# Changing a minibinder for RHTO0S24e00364g1_1, side chain by side chain

The surface this binder covers is a patchwork of helices and loops. A proline-rich loop runs along one side, a second loop offers alanine and threonine on another, and the neighbouring helices present hydrophobic side chains. It belongs to RHTO0S24e00364g1_1, a protein from the Microbotryomycetes fungi.

Nothing here is measured: the structures are computed, and each shift in binding is a model's assessment of the predicted interface.

The target sequence: MSAPEFQQARISDDLTLVYVDSWHGRAKGDLPERYTTVVGLHGVGFNSAVWTPLLPALPSSIRFLAYNQRSYARSSPAFDATQPGGTDATATYLCDLMEFLRFAVDELGVQGVDEETHEGGIVLLGWSKGTVLCFSLLSLIHLTSSPSPTSFLAHLPSSGLPHASLLRTHLRSLILFEPPGSALGRPPTDDYTSAMKAVSPPHSSTPTEFAEAFAGWIGMYAPSASADEVAEELLPPSGLDALGPELRKVAWEPACVAHGFSWRLAEGAEEVQRLAESALKPTGGVALPVGLIYGTRTNGYCLDAARTVEGWWGISDDAQDGGEEQAKRKTAVRKVPGTNHFAFIHEPEAFAKAVIELVDELSL

The starting binder, 75 residues long: MTREELKKLVKEEIDKVLDVFSEGKGGPDEGDVEKRAASLEDMKKEIESMDEEELKETLFLYKFYYLWFKLFYKL

In silico complex, binder last:
């Protein structure tokens, strides 16, 4: 309903990251001594306020932080399309992420992983294009044992990823919510091809027209991906309609959609695919647990990506432990029935349950 | 960079997309190619009145369209 209160992380004279904190305005006596921090990484066209419907559904033992990526509302400086480095966004976004994590640790007191209990720490929750940050980070962690450099390495500072020691002390796991097929370097599916044809010129010649057409498509419900699907007439409003008028004014930034679509596509599908495979299909051991969430009514493009990841992890619809207790896992999947790309907005309690279960289940 | 220099960059990117449309002529998409091309010629007129922020957003869009249509016409 109401818009969140944005806060500012002034990292340096040259970098300000605007963010939301689920603990903002809470009395110190009401805060738990032990907690896990989830850091939300928003998708194309949205900012950190998009997570607002999720926050009340999370338990007090989870602190939620999310920042506005560069070019999004009041985070500065913006990317500049006229500069030769405008397509090197991956390295820049990664450095920004690490600066935000350092700020969260030093200034907000975010807890590291407890060496004895393995509780606490930071869980990154990537949504859509935000999952690329998760892949990129995990690939860098794995590269300490792999010889092959990725193209975005050339754009990192010569001293490497800033504040990298935080990955060992504070980063607990990653959760991927509906990576698009392009984030895995997948070829377009038929539904994506049809959608992009329908939203291209002459239908959308301006950034605003493109953004609104895209939002309409990505918010649609598709036929169910599984047998335990919700009846059509019970499906809640989706897409921009799910936000309501007040949150939509704050969280939806159509002016940023074109930049988001240009990111990584120009850098080559093969390189993107190698990065995703290095992160999610490790053959030499896993440095960090990874979870996947997707809605059962999501589009075919995100479904193709989800099925690809499930295939890499050896997880199928027929593979279940029906037993009373599950062992800790390095990879796990949660499907959210009757939802799509906007699951945490239109079914925030069901989405929060999936997050909580993954946080508890994922361990090295 | 001046506003006029930015408009030139946007027009150049639109022209790159128009160039790619020629790959669709004679194929199953031919009628749509003509409509798309006409739309982009109209867009070149529209950019004359855009402010700096609108021009930068438009430049990002047409960089994306260039790559998308190169892929699309190979399908």

The binder makes most of its contacts through its third helix, with others from the second. Each variant is built on the incumbent, the best design so far, and compared with it.

## M43T and L61F

The binder's Met43 rests against the target's Ser205 and Thr206, while its Leu61 meets Thr206, Pro207 and Phe210. Would a variant with M43T and L61F be preferred over the incumbent?

No, the incumbent is predicted to bind far better, and the variant cannot be placed reliably on the target. Threonine may lack the reach of methionine, or phenylalanine may crowd the leucine's space, but the paired changes cannot be judged separately.

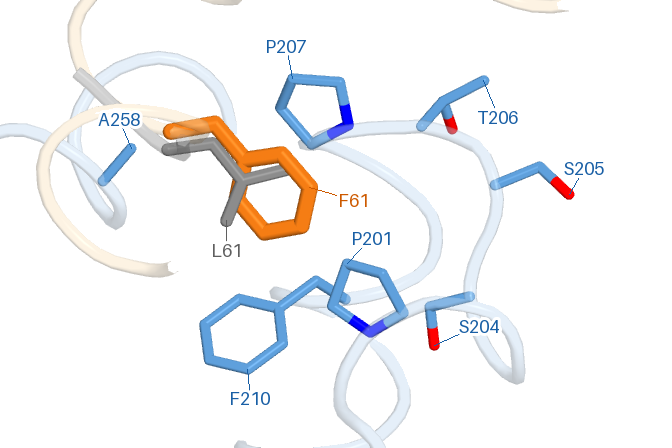
L61F near the target's Thr206, Pro207 and Phe210, with the old side chain in gray, the new one in orange and target residues in blue. Dashes in these pictures mark polar contacts in a single prediction; the description keeps to bonds found in a majority of the models.

## F60M and F69L

Phe60 of the binder touches the target's Ala81, Ala258 and His259, and Phe69 lies against target Ser200 and Pro201. What do F60M and F69L do to affinity?

They lower the predicted affinity sharply, leaving no trustworthy model of the complex. Both trade a flat ring for an aliphatic side chain, though that does not tell us which change matters.

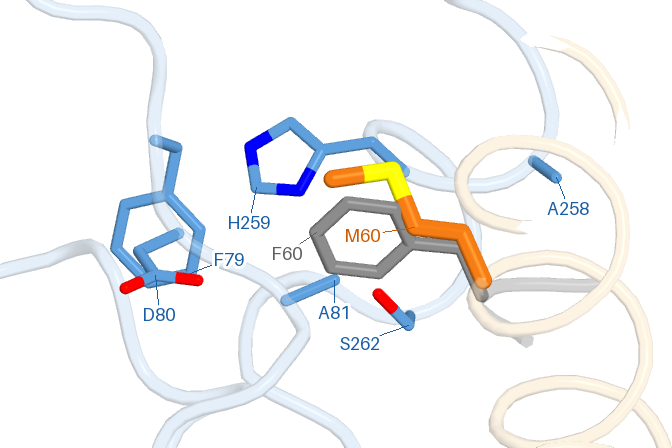
F60M beside the target's Ala81, Ala258 and His259.

## K56Y

The binder's Lys56 only grazes the target's Asp80 and Ala81. How would binding shift if the binder took on K56Y?

It would likely weaken, the prediction says. The tyrosine settles against target Ala81 and Thr82, and binder Phe60 gains target Ser262, but binder Thr58 loses target Pro207. Perhaps filling this edge nudges the helix out of its preferred position.

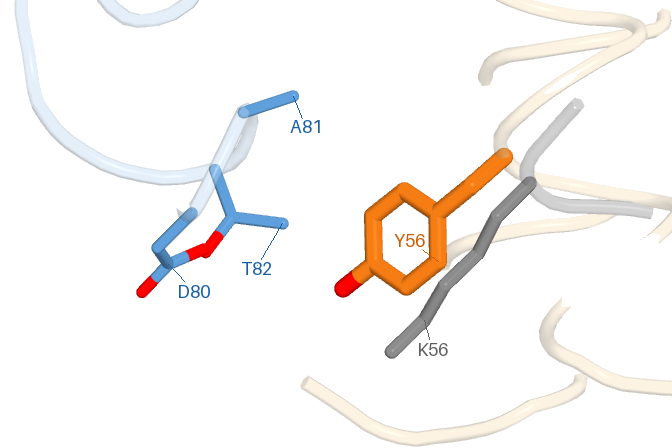
K56Y next to the target's Asp80, Ala81 and Thr82.

## F60K and L61K

Binder Phe60 faces the target's Ala81, Ala258 and His259, and its neighbour Leu61 faces Thr206, Pro207 and Phe210. Would the F60K and L61K variant engage the target better?

No, its computed binding is much poorer, with no dependable docking position. Burying charge against a largely nonpolar surface is costly, which is a plausible explanation, although neither lysine is tested alone.

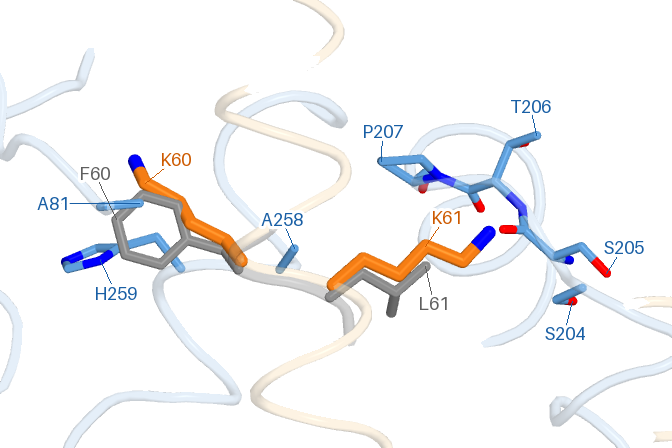
F60K and L61K, with the variant laid onto the earlier design's pose, near the target's Ala81, Pro207 and His259.

## F64M and F72Y

The binder's Phe64 nestles among the target's Met196, Phe210, Phe261 and Leu265, while its Phe72 touches target Thr193. What do F64M and F72Y do to affinity?

They cut the expected affinity steeply, and the model finds no convincing arrangement for the two proteins. Flexible methionine may fill that hydrophobic pocket less well than a ring, but the added hydroxyl at position 72 could also contribute.

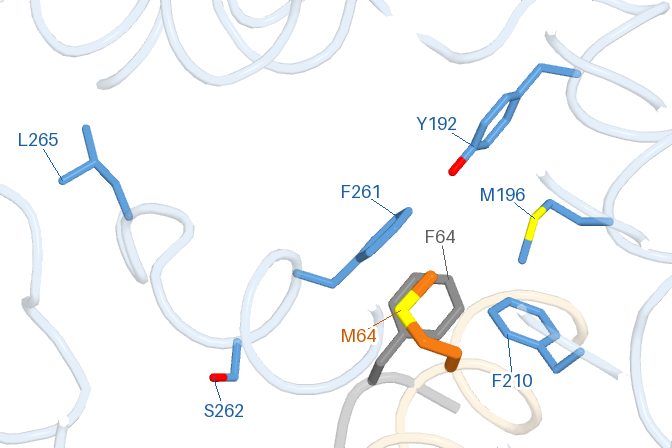
F64M among the target's Met196, Phe210, Phe261 and Leu265.

## Y62R

Tyr62 of the binder forms a hydrogen bond with the backbone of target Ser205. How would binding shift with Y62R?

It is predicted to weaken greatly, and the binder's placement becomes uncertain. Arginine can donate hydrogen bonds too, so the likely problem is that a flexible, charged chain cannot reproduce the way the rigid ring positions its hydroxyl.

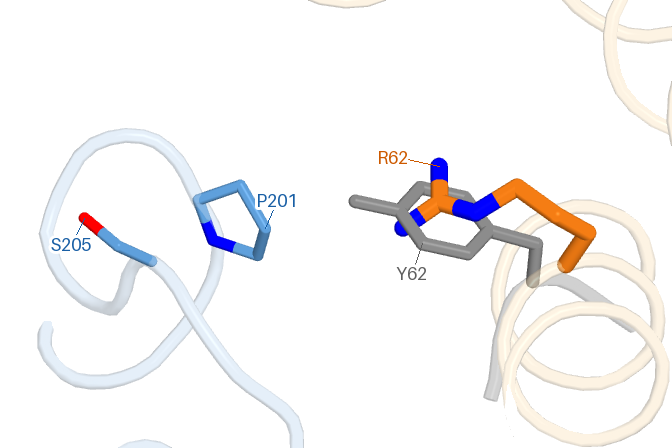
Y62R near the target's Pro201 and Ser205.

## F60S

The incumbent is still the starting design, with its Phe60 spanning the target's Ala81, Ala258 and His259. Would the F60S variant be preferred?

Yes, it is predicted to bind better, and it becomes the incumbent. Serine gives up Ala81 but keeps Ala258 and His259. Further along the binder, Trp68 gains target Leu265, Phe69 gains target Lys197 and Leu75 gains target Pro188, while binder Arg36 and Thr58 slip from target Pro201 and Pro207. Removing the ring may let the helix settle more closely at its far end.

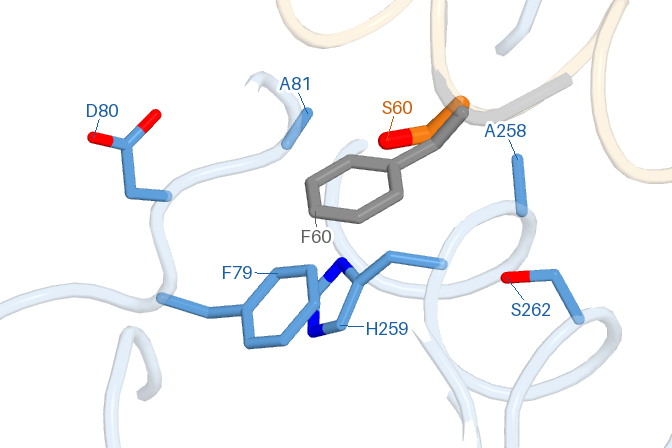
F60S beside the target's Ala81, Ala258 and His259.

## G26Q and R36Y

Gly26 sits in a binder loop with no lasting target contact, and binder Arg36 now just brushes the target's Pro201 and Pro202. What do G26Q and R36Y do to affinity?

They reduce the modelled affinity a great deal. Tyr36 lies against both prolines, and Gln26 stays clear of the target. The salt bridge from binder Asp29 to target Lys197 disappears, along with the recently gained contacts of Phe69 and Leu75. Glycine allows unusual backbone angles, so replacing it might disturb the loop, but either change could be responsible.

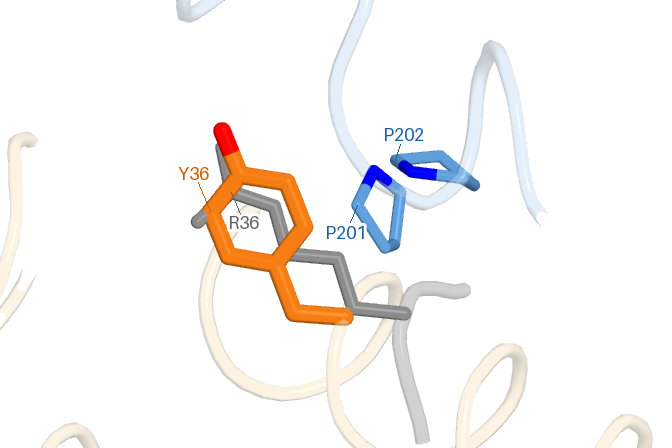
R36Y against the target's Pro201 and Pro202.

## R36Y

This variant keeps Gly26 and changes only binder Arg36, with its glancing contact on target Pro201 and Pro202. How would binding shift with R36Y alone?

It would probably weaken, though the predicted loss is smaller than for the pair, suggesting that G26Q carries a cost of its own. Tyrosine again meets both prolines, normally good partners for a ring. Yet binder Ser60, Phe64 and Trp68 lose target Ala258, Ser262 and Thr193, respectively, so the local gain seems to come at the third helix's expense.

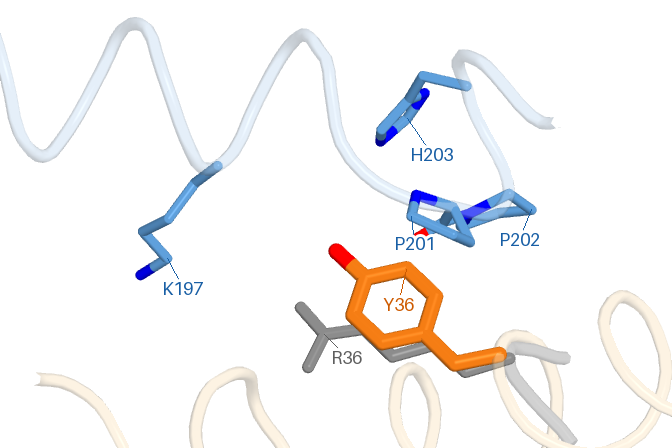
R36Y with the target's Lys197, Pro201, Pro202 and His203.

## S39E

The binder's Ser39 touches target Pro202 and hydrogen-bonds to target Ser205. Would the S39E variant be preferred over the incumbent?

No, the prediction favors the incumbent by a wide margin. Glutamate keeps both interactions and leans further onto Ser205, but binder Trp68, Phe69 and Leu75 lose the contacts they gained with F60S. The longer side chain may prop the binder away from the target.

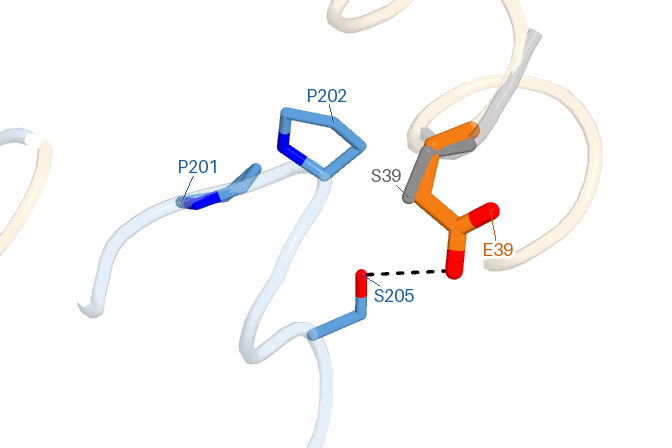
S39E near the target's Pro201, Pro202 and Ser205.

## S60Q

Binder Ser60 sits against the target's Ala258 and His259. What does S60Q do to affinity?

Nothing meaningful; predicted affinity holds steady, and the incumbent keeps its serine. Glutamine touches Ala81 and His259, and binder Arg36 regains target Pro201. The site apparently accepts neutral polar side chains of different lengths, so smallness alone is unlikely to explain the benefit of F60S.

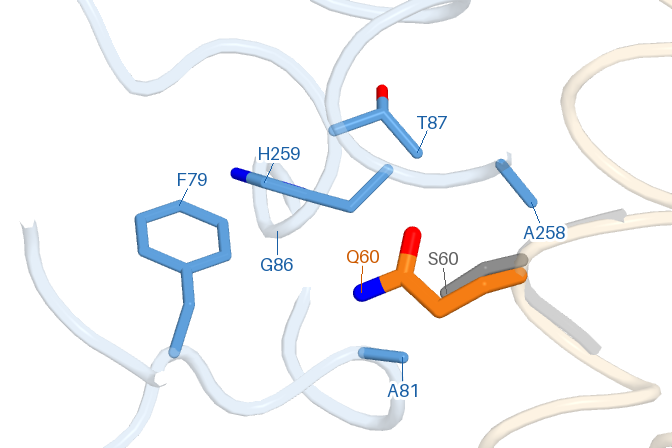
S60Q among the target's Ala81, Ala258 and His259.

## K56N

In the incumbent, binder Lys56 makes only faint contact with target Ala81. How would binding shift with K56N?

It is expected to weaken. Asparagine touches Ala81 and hydrogen-bonds to the target backbone at Phe79 and Ala81. Meanwhile, binder Ser39 loses its bond to target Ser205, and binder Trp68 loses target Thr193 and Leu265. As with tyrosine here, a closer hold on this loop appears to compromise the fit elsewhere.

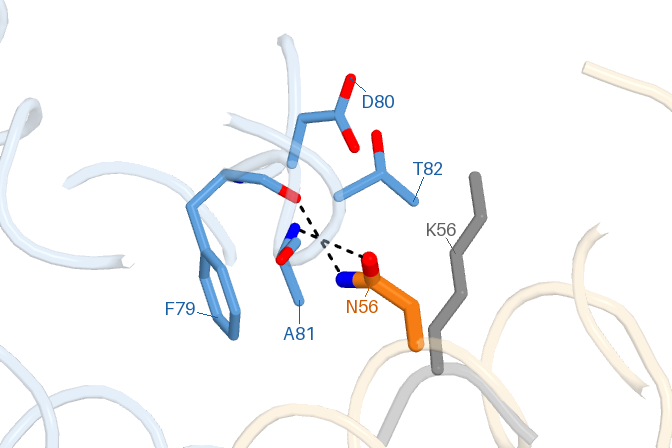
K56N alongside the target's Phe79, Asp80, Ala81 and Thr82.

## S39Q

Binder Ser39 lies by target Pro202 and shares a hydrogen bond with target Ser205. Would a variant with S39Q engage the target better?

No, it is modelled as binding far worse. Glutamine preserves both interactions, but binder Ser60 loses target Ala258, and binder Trp68 loses target Pro188 and Leu265. Since neutral glutamine fares as poorly as glutamate, length is a likelier cause than charge.

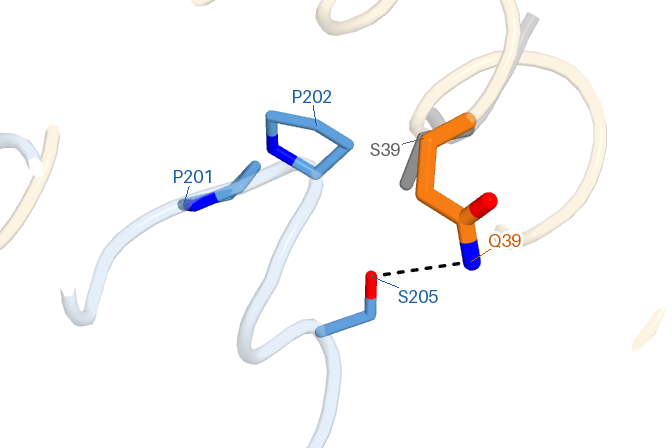
S39Q near the target's Pro201, Pro202 and Ser205.

## S60Q and F64L

The binder's Ser60 meets target Ala258 and His259, and its Phe64 is surrounded by target Met196, Phe210, Phe261, Ser262 and Leu265. What do S60Q and F64L together do to affinity?

They lower the computed affinity substantially. Gln60 holds only His259. Leu64 keeps Phe210 and Phe261 and picks up Ala258, but lets go of Met196, Ser262 and Leu265. Binder Arg36 finds new hydrogen bonds, while binder Ser39 and Met43 lose their interactions with target Ser205. Because S60Q alone makes little difference, F64L is the likely cause, probably by leaving the pocket underfilled.

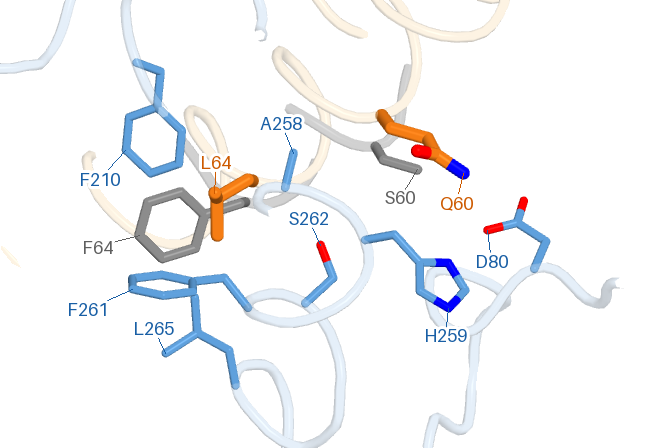
F64L and S60Q near the target's Phe210, Ala258, His259, Phe261 and Leu265.

## M43S and L59A

Met43 of the binder touches target Ser205, and Leu59 touches target Thr82. How would binding shift with M43S and L59A?

The model expects it to weaken considerably. Ser43 hardly reaches Ser205, and Ala59 has no consistent partner. Binder Met1 also leaves target Thr82, and the Asp29 salt bridge and Ser39 hydrogen bond both go. Shortening these side chains plausibly removes support on both flanks, though their individual shares are unknown.

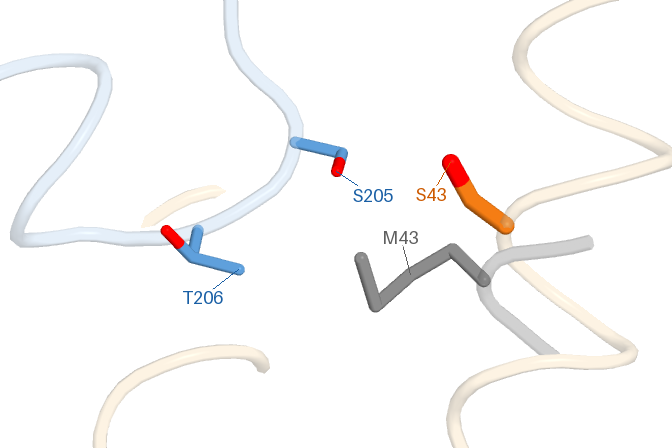
M43S beside the target's Ser205 and Thr206.

## L40I

The binder's Leu40 rests on target Pro201. Would the L40I variant be preferred?

No, the incumbent is predicted to bind better. Isoleucine still meets Pro201, and the only contact lost is between binder Phe69 and target Lys197, which does little to explain the result. Branching closer to the backbone may suit this helix less well.

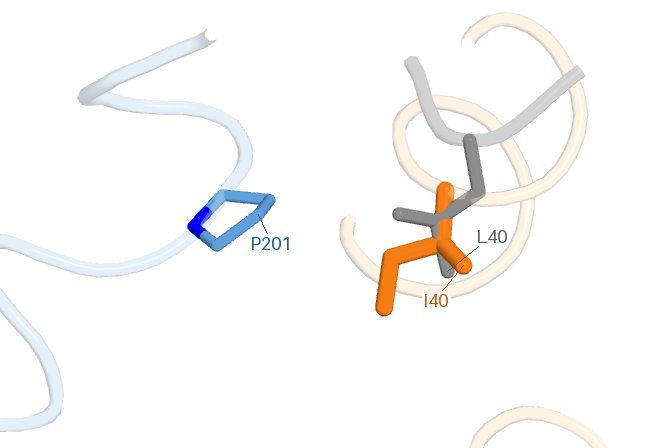
L40I against the target's Pro201.

## Y65F and W68Y

Binder Tyr65 lies against the target's Ser200, Pro201 and Phe210 and hydrogen-bonds to the backbone of Val199 and Ser204. Binder Trp68 covers target Pro188, Tyr192, Thr193, Met196 and Leu265. What do Y65F and W68Y do to affinity?

They raise the predicted affinity, and this variant becomes the incumbent. Phe65 gives up the hydrogen bonds but keeps the ring's contacts. Tyr68 retains Pro188, Tyr192 and Met196, and binder Phe69 loses target Lys197. The shrinking contacts do not account for the gain. Slimmer rings may simply fit more comfortably, and neither change can be credited alone.

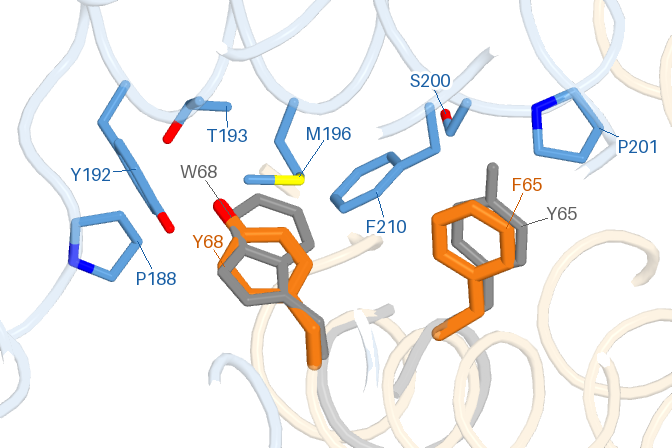
Y65F and W68Y among the target's Pro188, Tyr192, Met196, Pro201 and Phe210.

## What this target wants from a binder

The best design carries F60S, Y65F and W68Y. Its interface is modelled with confidence, and it is predicted to bind far better than the starting design.

The final sequence: MTREELKKLVKEEIDKVLDVFSEGKGGPDEGDVEKRAASLEDMKKEIESMDEEELKETLSLYKFFYLYFKLFYKL

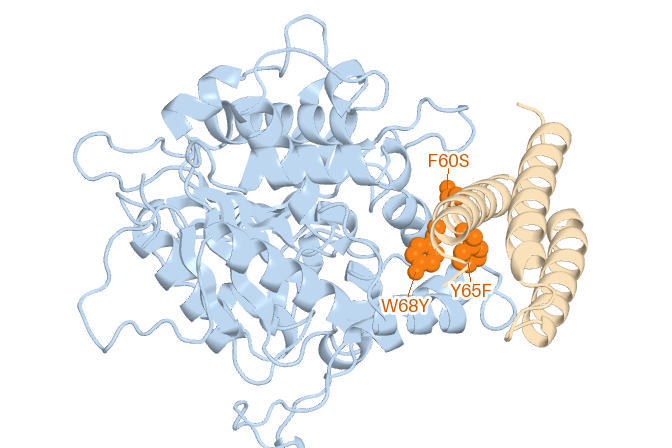
The whole final complex, with the target in pale blue, the binder in pale orange and the side chains that differ from the start as orange spheres.

The predictions favor a hydrophobic, ring-rich face on the binder's third helix. Phe64 fills the pocket formed by target Met196, Phe210, Phe261 and Leu265, and Tyr62 bonds to the backbone of target Ser205. Phenylalanine at binder position 65 and tyrosine at 68 are favored as a pair, while position 60 does best with a neutral polar residue, serine or glutamine. Binder Met43, Leu59, Leu61, Phe69 and Phe72 also line the interface and seem worth keeping, though they are only ever changed in pairs.

Against the target's proline-rich loop, the predictions favor a short serine at binder position 39 and leucine at 40. They argue against lengthening position 39, putting arginine at 62 or shrinking 64. They also discourage tyrosine at 36 and tyrosine or asparagine at 56, where new contacts at the rim come with losses elsewhere in the interface.